Scientist: The target is a methyltransferase domain-containing protein from Bacillales, possibly just one domain of it: MRNNYLDLLAYFGIGGAHPGGLPLTKSILRNEAIGPSNSVLDIGCGTGQTAEYIVTQFNCPVTALDNHPIMVEKANERFKNKNYNVTIVNGNVENLPLPNNSFNFILSESVVTFTSISKSLQELYRVLMKNGTMILIEMTAEQTLTEEMKIKICDFYGIKEILSENEWKARIHEAGFDKIQIVNISTELVQSEINDLNPSPNIDIKYYDIWDQHNELTDEIDSQLGYRAFRCSRS

The starting binder is a nanobody, with residues numbered sequentially along each chain: QLQLVESGGGLVQAGGSLRLSCTASGSIRVAGWFRQGPGKEREFVAVIGGSDGSTYYVDSVKGRFTISRDNAKNTLYLQMNSLKSEDTAVYYCAARSLPPDDENTYWGKGTRVTVSS

Structure prediction before any mutation:
Amino acid sequence: MRNNYLDLLAYFGIGGAHPGGLPLTKSILRNEAIGPSNSVLDIGCGTGQTAEYIVTQFNCPVTALDNHPIMVEKANERFKNKNYNVTIVNGNVENLPLPNNSFNFILSESVVTFTSISKSLQELYRVLMKNGTMILIEMTAEQTLTEEMKIKICDFYGIKEILSENEWKARIHEAGFDKIQIVNISTELVQSEINDLNPSPNIDIKYYDIWDQHNELTDEIDSQLGYRAFRCSRS
Amino acid sequence: QLQLVESGGGLVQAGGSLRLSCTASGSIRVAGWFRQGPGKEREFVAVIGGSDGSTYYVDSVKGRFTISRDNAKNTLYLQMNSLKSEDTAVYYCAARSLPPDDENTYWGKGTRVTVSS
């Protein structure tokens, strides 16, 4: 399925394009007990910026998964000749090509909302080990989000639904996660400066226009859409 | 239908400067410059956004080329300084029109830049 916004991110090779960017992710991960005994899954890895941080900071094996072939290519380029314990997987989070109970830590940065949310959460639960932890960072509807704006957001980003905080908690619980903790909140999606780019050659000007439209929409959304970082446990 | 006309190309010695212009028949939103060197595919050079005027450049021209626009004249500019022989190409203007729901990309016919050593 074609998605103009996800293609934009891939063609420009934008790292840290999720809410809060890499600084938020670093802050959250430093509060987790991640080390060499962990087996980490990075879902929606993009160009591998976060996977590189995890493998270098915590010295643990990382499986980094994305379904966009351009992102997979750029992630492979990032890790070429670097001897890091990172495995790049081209796969779909709605049907992961990974075994049950394979990872004790999962990071998912702004991916599930672009998918069939319940299918993806079920797959993430399936591959997470007992007593494992998942960090899920997702855009989240605030109480001020109007139906008109919701339609505009869904159309622009090619998503089916925008969940409130309570709807996220319900979907996460329905997937089988039995402890859900909010470890970070923001009531706005502020476009941060992009510091990690790996652009493809000859990007169609369409994608610069989509980038401009994304910035305009983010300003128009204001505080109607925020994000949450959920810490989700499997017992 | 938006029409774009480039001008300002020519022959210049290495280290020299040229200013390219692109005049549009109507209002433009996002606009940029692309180039095609001899025997090569067309490549991105620079773009300027419609809303906040943000700019992005290919690494090989960063610090040497400056994109700008004059919305009152529907005109896009590319100031090219410290020109190198590898900058020899046909330079194309590309733009998307206002209103923003127009999904077409419009291209000019190009203006030739030749950088001699």

Where do they meet?

Colleague: On a mostly helical stretch of the target, where Ile205 and Tyr208 offer hydrophobic surface beside the acidic Asp209, Asp212 and Glu216. Every structure and effect on binding here is a computational judgment of a modelled interface, not a measurement.

Scientist: Call the best design so far the template. What does the binder replacement Val30Thr do to predicted binding strength?

Colleague: It decreases, so the template stays. Binder Val30 rests against target Ile205, Tyr208 and Asp209. Threonine, similar in shape, keeps those contacts and adds a hydrogen bond to Asp209. In this setting, the bond may not repay the cost of partly burying a hydroxyl.

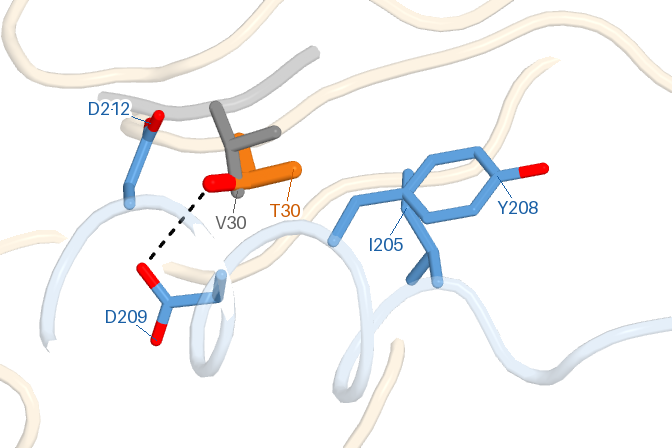
Binder Val30Thr, with the old side chain gray, the new one orange, and target Ile205, Tyr208, Asp209 and Asp212 blue. Only one of the repeated predictions is pictured each time, with dashes for its possible hydrogen bonds; the text goes by what most predictions agree on, which may be fewer bonds.

Scientist: Is the Arg29Tyr variant an improvement over the template?

Colleague: No, it's predicted to be a large step backward. Binder Arg29 forms salt bridges with target Asp209, Asp212 and Glu216. With tyrosine, the binder cannot be placed reliably, probably because a neutral ring cannot balance that cluster of negative charges.

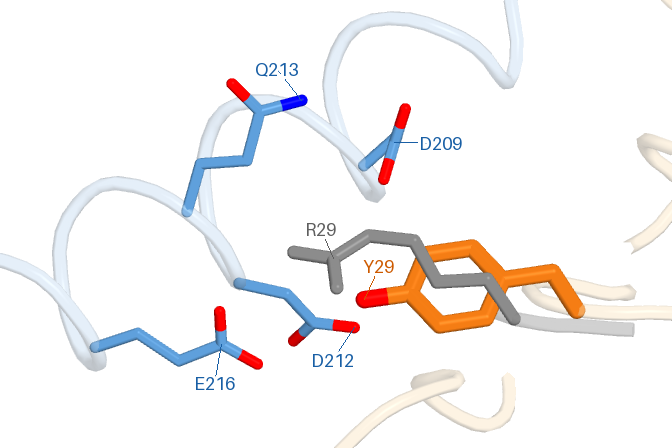
Binder Arg29Tyr with target Asp209, Asp212, Gln213 and Glu216.

Scientist: Does Gly32Phe make the binder stick better?

Colleague: No, predicted binding is far worse. Binder Gly32 only grazes target Ile205, and the variant has no dependable docking arrangement. A phenyl ring may not fit where there was no side chain, though no contacts confirm that.

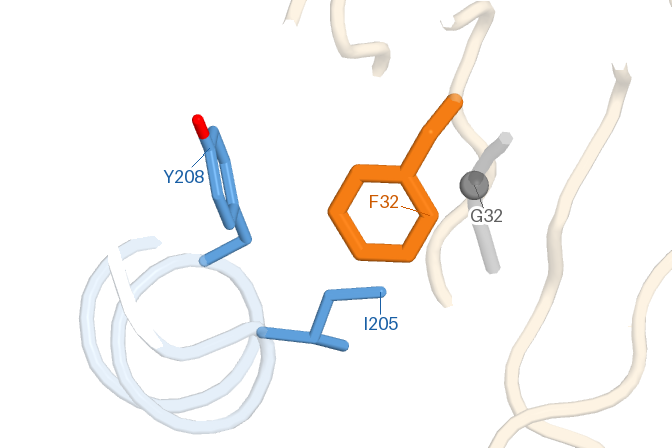
Binder Gly32Phe with target Ile205 and Tyr208.

Scientist: Say we put Val30His into the binder. Gain, loss, or no real change?

Colleague: A large predicted loss. Valine fits against target Ile205, Tyr208 and Asp209, whereas histidine leaves the complex uncertain. Its larger, more polar ring plausibly suits that space poorly.

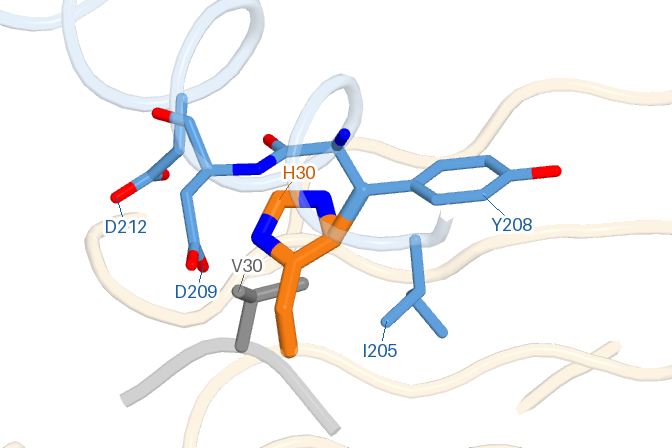
Binder Val30His with target Ile205, Tyr208, Asp209 and Asp212.

Scientist: How does binding shift, if at all, with Val30Tyr?

Colleague: It shifts sharply downward in the prediction. No convincing arrangement replaces valine's packing on target Ile205, Tyr208 and Asp209. Tyrosine offers plenty of nonpolar surface, so this suggests that size matters at binder position 30.

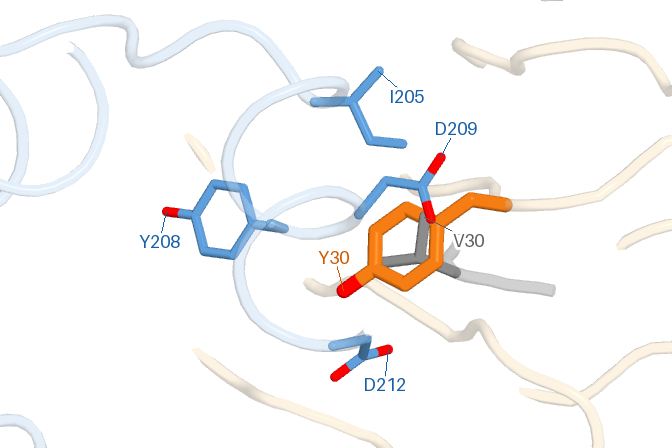
Binder Val30Tyr with target Ile205, Tyr208, Asp209 and Asp212.

Scientist: Is the variant combining Gly49Gln, Gly50Lys and Thr105His a weaker or stronger partner?

Colleague: Neither, as modelled, so these replacements aren't kept. Both binder glycines only brush target Asp212. Gln49 packs against that aspartate and hydrogen bonds to the backbone of target Tyr208, while Lys50 makes a backbone hydrogen bond with Asp212. Binder His105 lies against target Ile205, as threonine does. The added contacts bring no net benefit, and individual effects can't be separated.

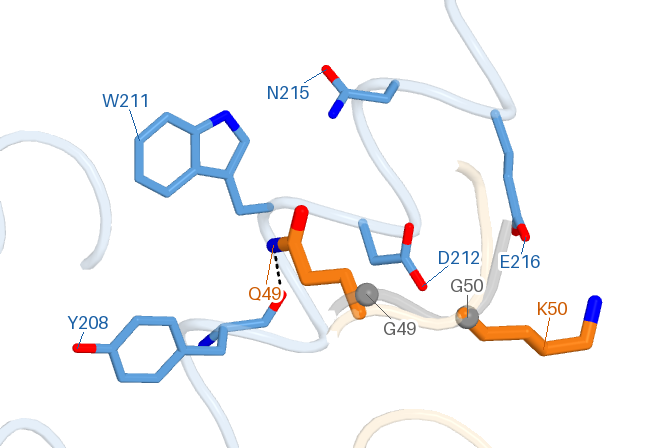
Binder Gly49Gln and Gly50Lys with target Tyr208, Trp211, Asp212, Asn215 and Glu216.

Scientist: What is the impact of Arg29Asn?

Colleague: Computed binding strength falls greatly. Asparagine is short and neutral, unable to reproduce the salt bridges to target Asp209, Asp212 and Glu216, and the binder's placement becomes unreliable. Together with the tyrosine variant, this suggests the position needs arginine's charge and reach.

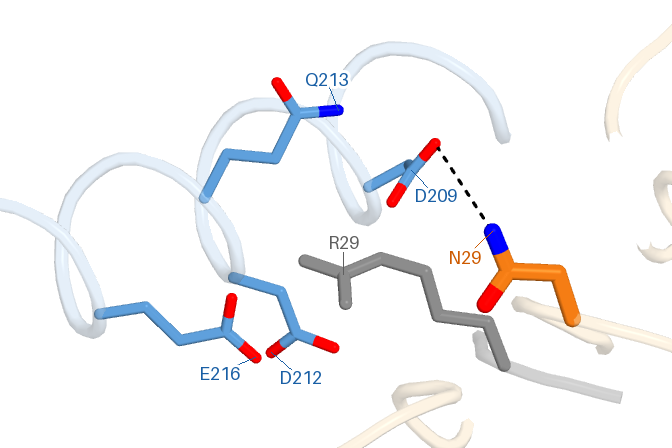
Binder Arg29Asn with target Asp209, Asp212, Gln213 and Glu216.

Scientist: Does Ala31Asp improve on the template?

Colleague: No, it's a major predicted setback. Binder Ala31 makes only glancing contact with target Ile205, and aspartate yields no trustworthy complex. A carboxylate may be unwelcome near a hydrophobic residue on an acidic surface, or it may disturb the binder's own loop.

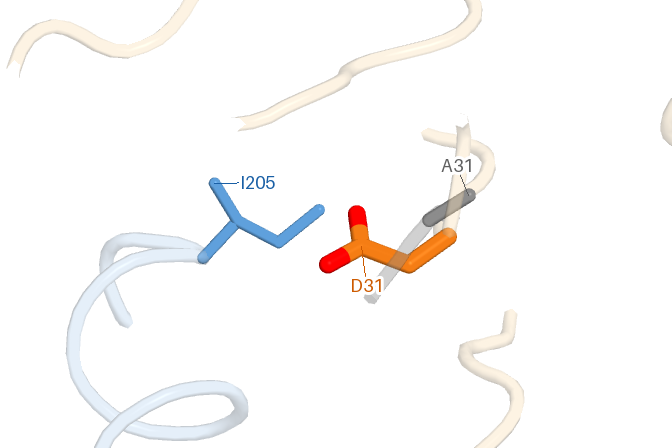
Binder Ala31Asp, laid onto the earlier design's pose, with target Ile205.

Scientist: Do Val30Lys, Ser51Leu and Arg96His together make the binder hold on better?

Colleague: No, expected binding is much worse, with no clear docking position. In the template, binder Val30 packs around target Tyr208, and binder Ser51 hydrogen bonds to target Asp212 and touches Glu216. Binder Arg96 lies along target Ile205 and Lys206 and forms a salt bridge with Asp209. Each replacement changes the chemistry of an existing contact, so none can be blamed alone.

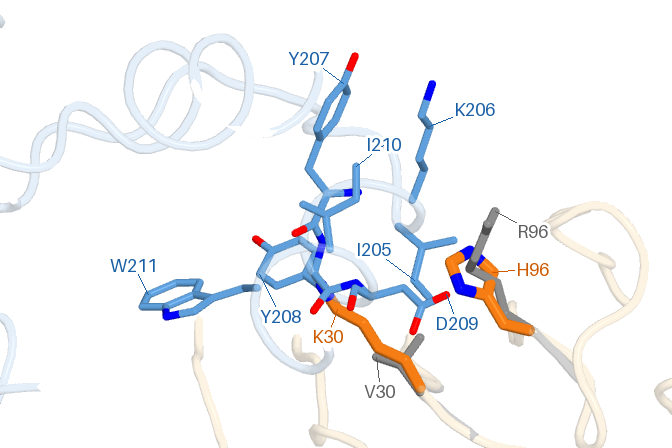
Binder Val30Lys and Arg96His, laid onto the earlier design's pose, with target Ile205 through Trp211.

Scientist: Suppose we introduce Gly49Leu. Gain, loss, or no real change?

Colleague: A predicted gain, and this variant becomes the template. Where glycine scarcely reaches target Asp212, binder Leu49 packs against target Tyr208. Covering that aromatic ring with a hydrophobic side chain probably supplies the benefit.

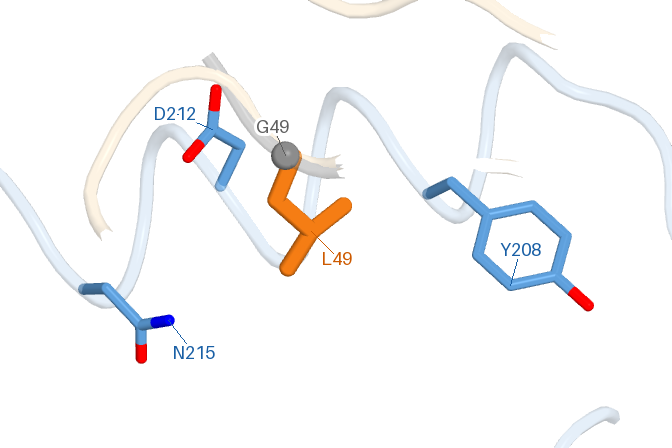
Binder Gly49Leu with target Tyr208, Asp212 and Asn215.

Scientist: Which way, if any, does binding move with Gly50Tyr?

Colleague: Upward, by prediction, so Tyr50 joins Leu49 in the template. Binder Gly50 already has a backbone hydrogen bond with target Asp212 in this background, and tyrosine retains it. Binder Val30 also gains packing against Asp212. The ring has no clear contact of its own, so it may act indirectly, perhaps by steadying the loop.

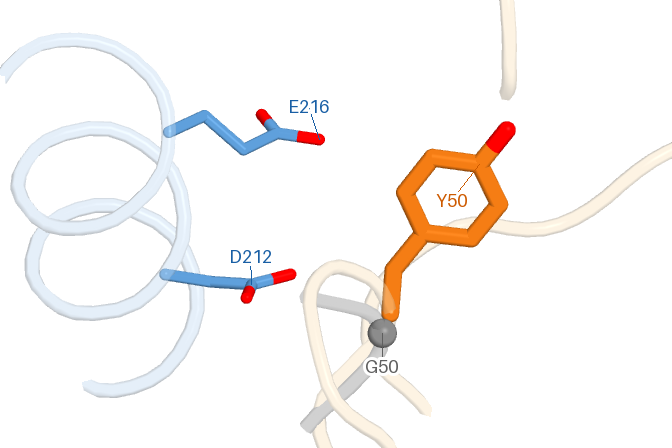
Binder Gly50Tyr with target Asp212 and Glu216.

Scientist: Is the variant with Leu49Tyr, Ser51Tyr and Arg96Thr a weaker or stronger partner?

Colleague: Stronger, the prediction suggests, and all three enter the template. Binder Tyr49 keeps leucine's contact with target Tyr208 and adds Asp212. Binder Tyr51 gives up serine's side-chain hydrogen bond to Asp212 but keeps the backbone one. It also reaches farther along the target helix, lying against Asn215, Glu216 and Asp219 and hydrogen bonding to Asp219.

Binder Thr96 trades arginine's salt bridge with target Asp209 for a hydrogen bond and no longer touches Ile205 or Lys206. Elsewhere, binder Thr105 picks up target Lys206, binder Val47 leaves target Ile205, and binder Phe44 loses a backbone hydrogen bond with target Asn202. Broader aromatic coverage may outweigh those losses, but the result belongs to the combination.

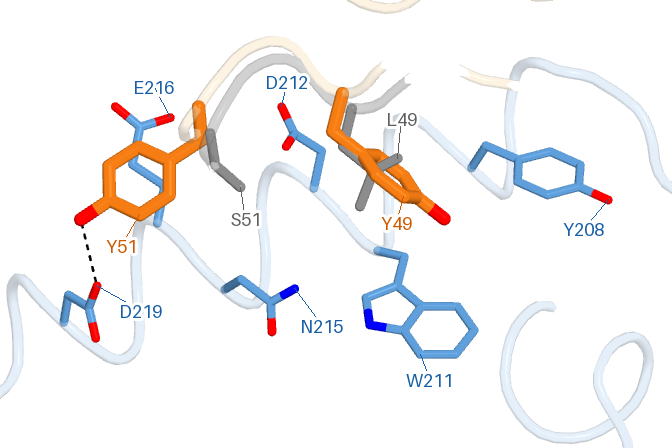
Binder Ser51Tyr and Leu49Tyr with target Tyr208, Trp211, Asp212, Asn215, Glu216 and Asp219.

Scientist: What impact does Val30Thr have on this template?

Colleague: Predicted binding strength is essentially unaffected, so valine stays. Threonine keeps the packing against target Tyr208 and Asp209, loses it at Ile205 and Asp212, and hydrogen bonds to both aspartates. The bond to Asp212, absent from the earlier Val30Thr variant, may explain why the same replacement now breaks even.

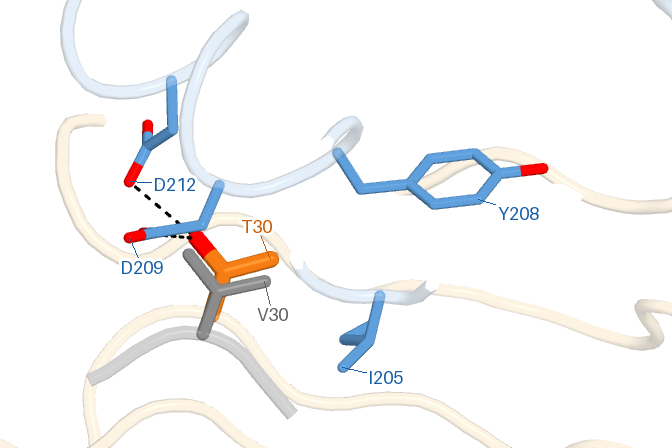
Binder Val30Thr with target Ile205, Tyr208, Asp209 and Asp212.

Scientist: Is the Tyr51Asn variant an improvement?

Colleague: No, it's a big computed step backward, and tyrosine stays. Asparagine hydrogen bonds to target Asp212 and Glu216 but gives up the packing along Asn215, Glu216 and Asp219, and the bond to Asp219. Other contacts rearrange: binder Val30 loses target Asp212, for instance, while binder Val47 regains target Ile205. Hydrogen bonds from a short side chain apparently cannot replace tyrosine's surface and reach here.

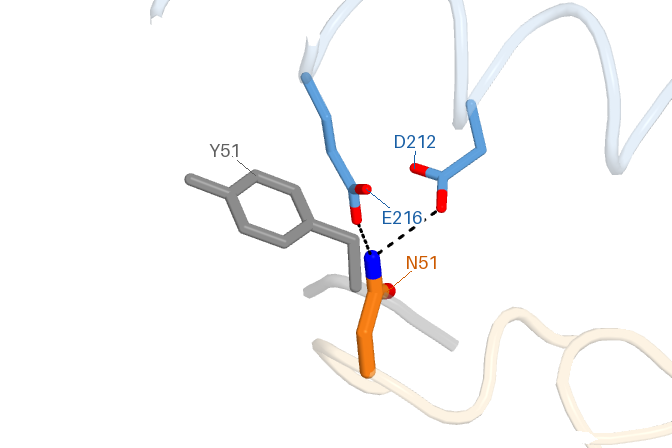
Binder Tyr51Asn, with the old binder laid onto the new pose, beside target Asp212 and Glu216.

Scientist: Which design is best overall?

Colleague: The one carrying Gly49Tyr, Gly50Tyr, Ser51Tyr and Arg96Thr. Its interface is confidently modelled, and its predicted binding is far better than the starting binder's. Its sequence is: QLQLVESGGGLVQAGGSLRLSCTASGSIRVAGWFRQGPGKEREFVAVIYYYDGSTYYVDSVKGRFTISRDNAKNTLYLQMNSLKSEDTAVYYCAATSLPPDDENTYWGKGTRVTVSS

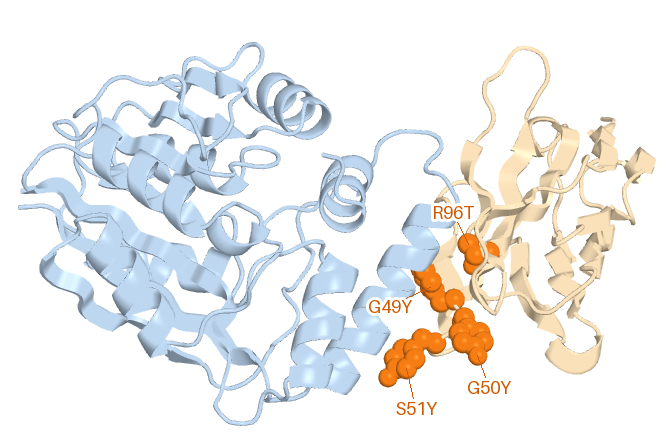
The whole final complex, with the target pale blue, the binder pale orange, and side chains that differ from the start as orange spheres.

Scientist: What does this target want from a binder?

Colleague: The predictions favor a long, positive side chain at binder position 29, where arginine meets target Asp209, Asp212 and Glu216. They favor a compact residue at binder position 30, preferably valine, with threonine tolerated in one background. Binder Phe34, Phe44, Val47 and Ala94 provide nonpolar cover for target Ile205 and Tyr208, though no variant tests them.

They also favor tyrosines at binder positions 49 to 51, covering target Tyr208, keeping backbone hydrogen bonds with Asp212 and reaching Asp219. In that company, binder Thr96 is an adequate partner for target Asp209. They disfavor neutral replacements for binder Arg29, rings at positions 30 and 32, aspartate at 31, and shrinking Tyr51 to asparagine. Extra hydrogen bonds alone don't ensure better predicted binding, especially when they cost packing.